Biochemist: Which surface of the target does the binder cover?

Structural biologist: The nanobody covers one face of a helix and the neighbouring strands of small ribosomal subunit protein bS6 from Saganbacteria. All structures and changes in binding described here are predictions rather than measurements.

Biochemist: The target sequence is: MRDYEALVILKPILTEEQVASFVARAKKKIESKNGEFVKVENMGNRKLPFRMNKHKSEKDGLFILIKFKGEGDIVFALRDDFRIQEDILRHLISHVSEDQKVLIEELEVEHVAEVKEAN

The starting nanobody, numbered sequentially rather than by an antibody scheme, is: QVQLQESGGGLVQPGGSLRLSCAASGLTFGLYHMGWFRQAPGKEREFVAMIRAIFGSTDYADSVKGRFTISRDNGKNTVYLQMDSLKPEDTAVYYCAAQDFLARNPRKISDYISWGQGTQVTVSS

With that as the parent sequence, what does F55G+R104P do?

Structural biologist: It is predicted to be damaging. In CDR2, F55 rests against target E16, V19 and L62, while R104 in CDR3 forms a salt bridge with target E17. The changes remove both ring and charge, and the design cannot be placed reliably, so its contacts are unknown.

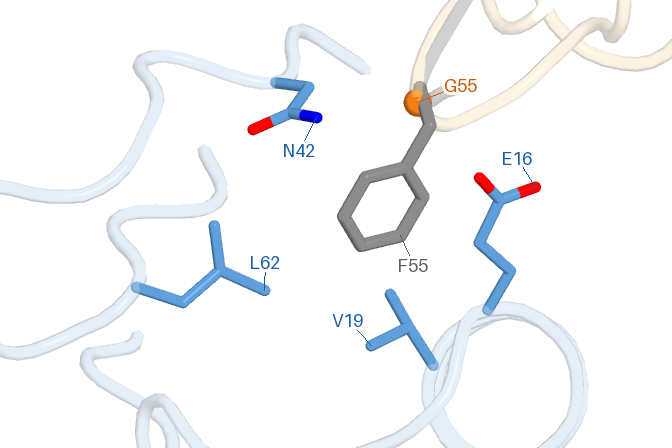
F55G is overlaid on the parent pose near target E16, V19 and L62, with the old side chain gray, the new residue orange and the target blue. In every panel, a dashed line is a polar contact in that particular model; a bond that most other predictions lack is treated as absent in the text.

Biochemist: What about F101Y+L102D?

Structural biologist: Computed binding goes down. Together these CDR3 residues cover A20, V23 and A24 on the target helix. No dependable pose emerges, but a hydroxyl and a charge plausibly suit this nonpolar patch poorly.

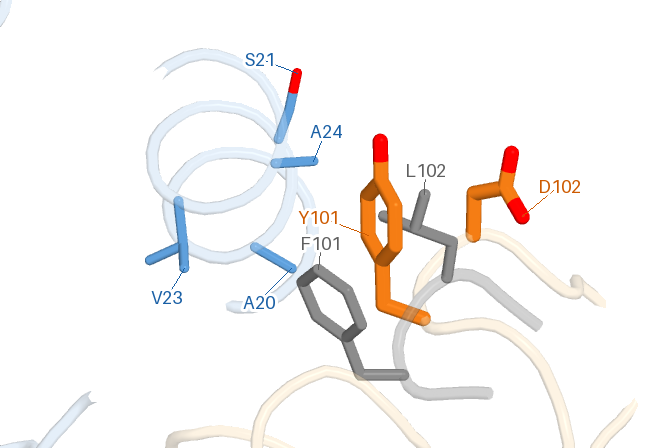
F101Y+L102D is shown beside target A20, V23 and A24.

Biochemist: And S57A+F101W?

Structural biologist: The pair is predicted to be harmful. Alanine cannot make the side-chain hydrogen bond from CDR2's S57 to target E16, and tryptophan may crowd the helix, though the new geometry is uncertain.

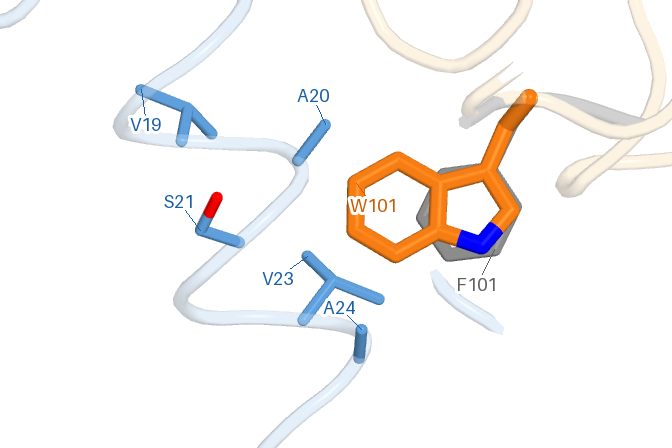
F101W is overlaid on the parent pose near target A20, V23 and A24.

Biochemist: How does L31W+F55P fare?

Structural biologist: Computed binding falls, with no trustworthy pose. L31 in CDR1 lies against target K27 and F37, where tryptophan may be too large. Proline could also distort CDR2.

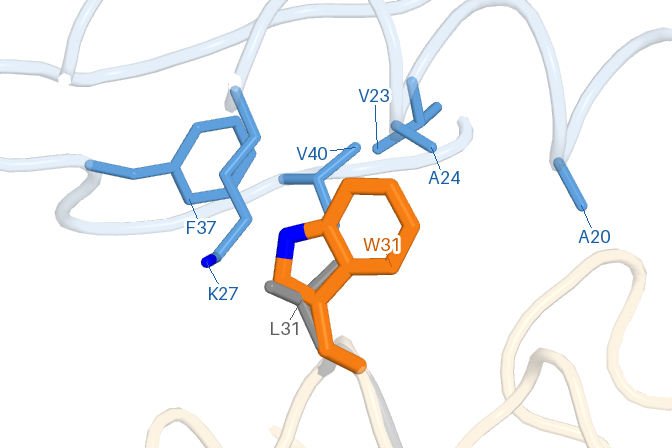
L31W is overlaid on the parent pose near target K27 and F37.

Biochemist: What happens with I54E+L102M?

Structural biologist: That is predicted to be damaging, and the placement is unresolved. I54 in CDR2 touches target V23 and N42, with a backbone hydrogen bond to the latter. Burying glutamate there could be costly, while methionine's effect at the helix cannot be separated out.

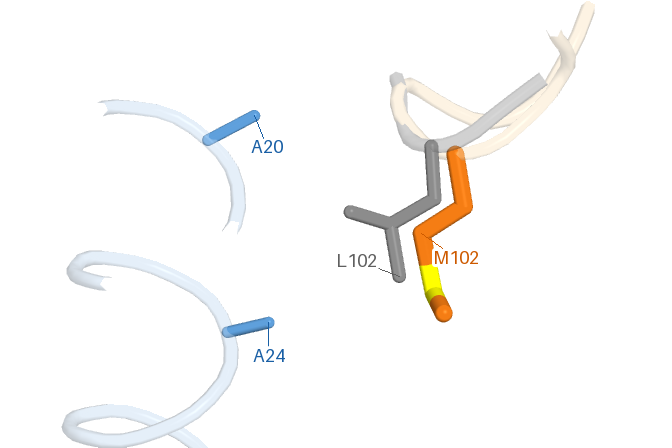
L102M is overlaid on the parent pose near target A20 and A24.

Biochemist: And G30Y+L102Y?

Structural biologist: Computed binding drops. G30 in CDR1 only grazes target V40, and binder L102 meets the helix alanines. Either site may lack room for tyrosine, but there is no reliable pose to check.

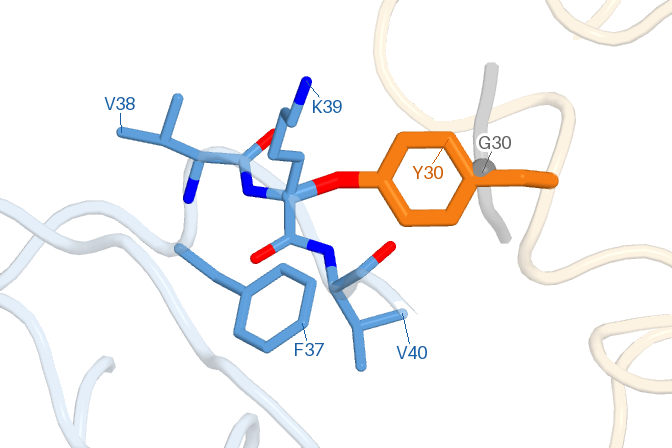
G30Y is shown beside target F37, V38, K39 and V40.

Biochemist: What does L31H+S57R do?

Structural biologist: It is predicted to be harmful. Histidine brings polarity where leucine meets target F37. Arginine might pair with target E16 but is much longer than serine, and the new contacts remain undetermined.

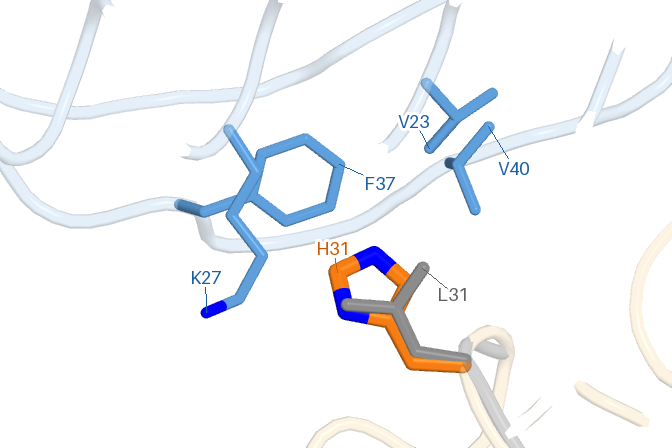
L31H is overlaid on the parent pose near target K27 and F37.

Biochemist: How about F55Y+R104G?

Structural biologist: Computed binding goes down, without a clear pose. Glycine gives up the salt bridge to target E17, and tyrosine's hydroxyl may be unwelcome near target V19 and L62.

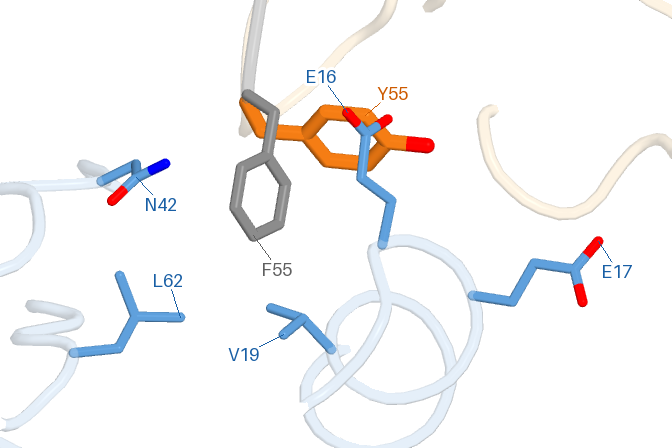
F55Y is overlaid on the parent pose near target E16, V19 and L62.

Biochemist: And R52G+S57T?

Structural biologist: This is predicted to be advantageous and becomes the parent sequence. In CDR2, R52 only brushes target E16, and G52 makes no lasting contact. T57 keeps serine's hydrogen bond to that glutamate. The contacts hardly explain the gain, though removing arginine's bulk may let the loop settle.

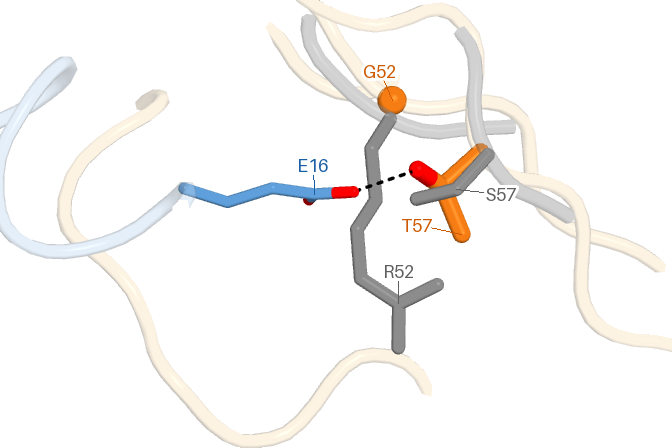
R52G+S57T is shown beside target E16.

Biochemist: From there, what does T28S+R104K do?

Structural biologist: Computed binding declines. In CDR1, T28's packing against target F37 gives way to a serine hydrogen bond to its backbone. Lysine keeps the salt bridge to target E17 but lacks arginine's packing. These losses may outweigh new contacts from binder L27 and L31 to target E36 and V40, respectively.

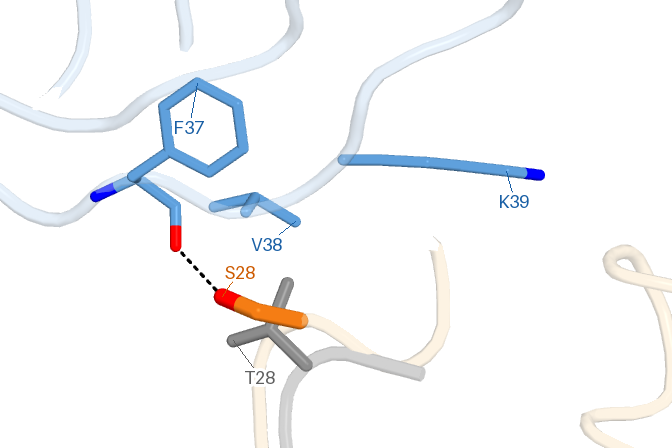
T28S is shown beside target F37, V38 and K39.

Biochemist: What about G52A+F55L?

Structural biologist: Computed binding goes up, making this the parent sequence. A52 now touches target E16. L55 keeps phenylalanine's contacts with target E16 and V19 and adds T15 and L62. Binder H33 also meets that glutamate, and the backbones of A53, I54 and L55 hydrogen-bond to it. I54 loses its packing on target N42 and T57 its hydrogen bond, but the loop seems to grip the carboxylate better overall.

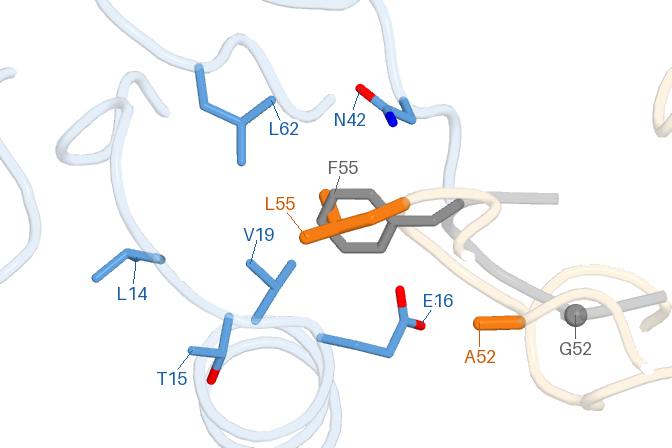
G52A+F55L is shown beside target T15, E16, V19 and L62.

Biochemist: How does T28W+L31Q fare?

Structural biologist: It is predicted to be severely damaging. W28 reaches beyond target F37 to K39 and V40, but Q31 loses leucine's hold on target K27 and F37, and binder F101 leaves target A24. The added surface apparently cannot replace that packing.

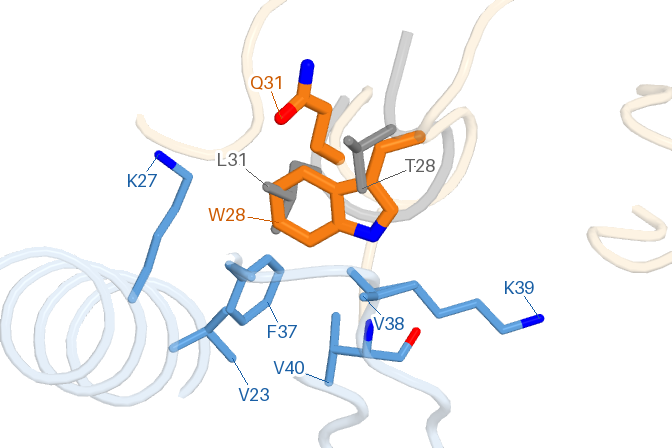
T28W+L31Q is shown beside target K27, F37, K39 and V40.

Biochemist: And G56S+F101P?

Structural biologist: Computed binding falls sharply. Position 56 in CDR2 skims target E16 either way. Proline, however, trades phenylalanine's coverage of the helix for a glancing touch on target A20, probably the main cost. Binder L55 also loses target T15.

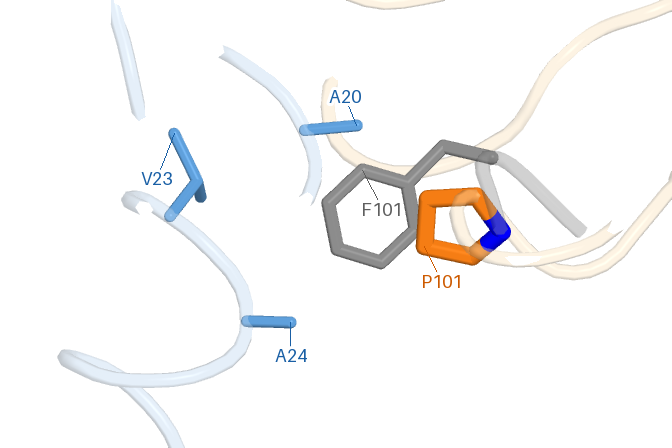
F101P is shown beside target A20, V23 and A24.

Biochemist: What happens with A52G+N105D?

Structural biologist: The pair is predicted to be helpful and gives the new parent sequence. Glycine surrenders most of alanine's contact with target E16, but the backbones of binder G56 and T57 now hydrogen-bond to it, as does T57's side chain. Losing the methyl may let the loop close further. Position 105 in CDR3 has no stable target contact before or after, so its share is unclear.

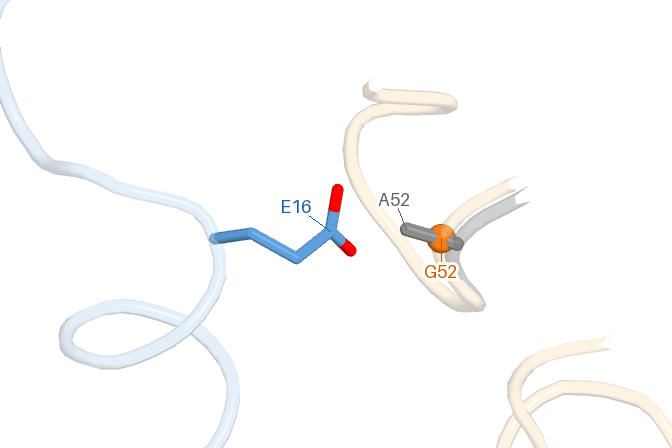
A52G is shown beside target E16.

Biochemist: How about G30S+F101L?

Structural biologist: It is predicted to be tolerated, with binding about level, so the parent sequence stays. Leucine covers the same helix residues as phenylalanine. S30 rests against target V40 and hydrogen-bonds to its backbone, perhaps offsetting lost contacts from binder T28 to target F37 and binder L102 to target A20.

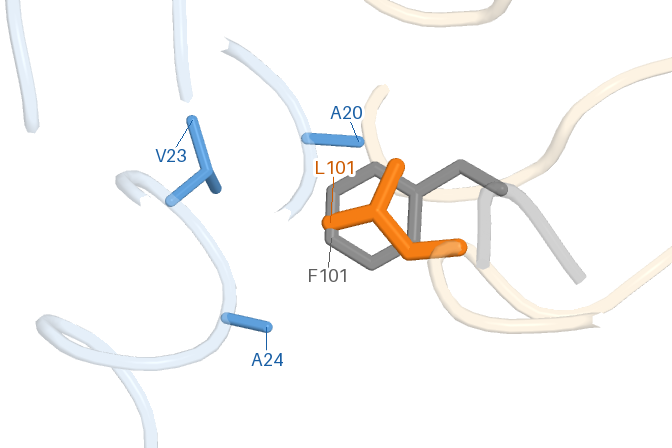
F101L is shown beside target A20, V23 and A24.

Biochemist: And L31Y+L102F?

Structural biologist: Computed binding goes down steeply, and no credible pose remains. Rings may fit badly where the leucines meet target K27 and F37 or A20 and A24.

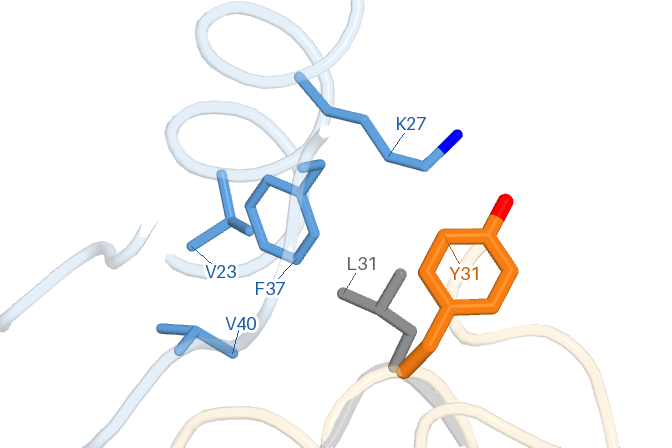
L31Y is overlaid on the parent pose near target K27 and F37.

Biochemist: What does T28V+L31I do?

Structural biologist: It is predicted to be harmful. Both residues still touch target F37, and I31 retains target K27, so the contacts offer no explanation. The lost hydroxyl or altered branching may matter.

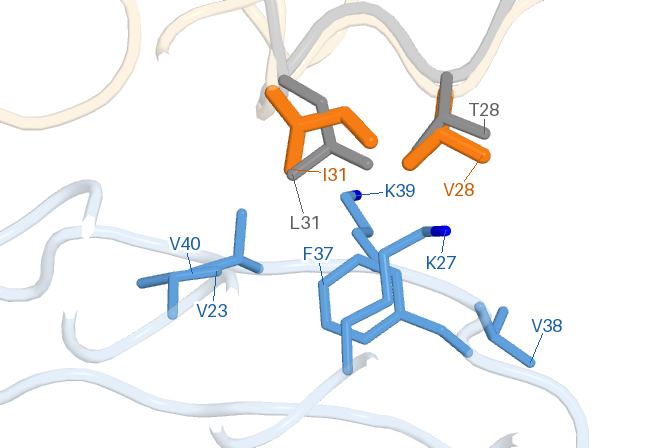
T28V+L31I is shown beside target K27 and F37.

Biochemist: And I54V+L55Y?

Structural biologist: That is predicted to be very damaging. Both parent residues touch target V19 and hydrogen-bond through their backbones to target E16. Shrinking one and enlarging the other could upset this arrangement, although the new placement is uncertain.

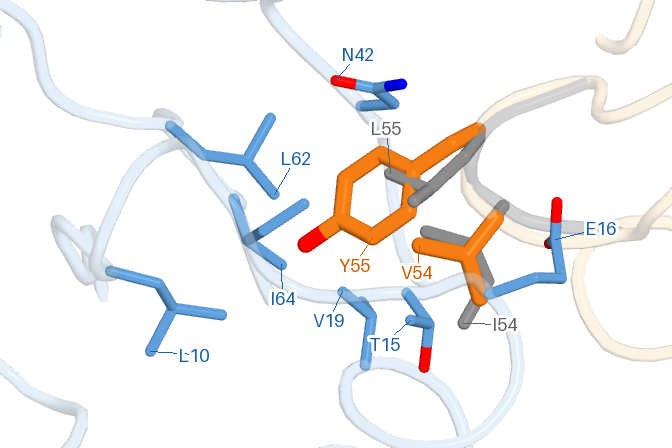
I54V+L55Y is overlaid on the parent pose near target E16, V19, N42 and L62.

Biochemist: Which design comes out best overall?

Structural biologist: The one carrying R52G+F55L+S57T+N105D. Its predicted binding is far better than the starting nanobody's, and its interface is modelled with confidence.

Its sequence is: QVQLQESGGGLVQPGGSLRLSCAASGLTFGLYHMGWFRQAPGKEREFVAMIGAILGTTDYADSVKGRFTISRDNGKNTVYLQMDSLKPEDTAVYYCAAQDFLARDPRKISDYISWGQGTQVTVSS

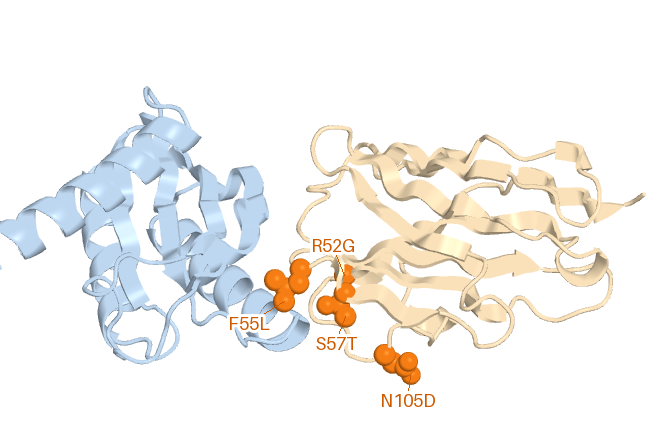
The final complex shows the target in pale blue, the binder in pale orange and side chains differing from the start as orange spheres.

Biochemist: So what does this target want from a binder?

Structural biologist: The predictions favor a CDR2 that surrounds target E16 with backbone hydrogen bonds from binder positions 53 to 57, with glycine at 52 and a threonine hydroxyl at 57. Aliphatic I54 and L55 cover target V19, with L55 also reaching target L62.

On the helix, they favor nonpolar binder residues: phenylalanine or possibly leucine at 101, and leucine at 102. Binder R104 pairs with target E17, while binder T28 and L31 cover target F37.

They argue against putting charged or more polar side chains on the nonpolar patches, replacing the contacting leucines with aromatics, or introducing proline at these loop contacts. Because the changes come in pairs, each single-position preference remains an inference.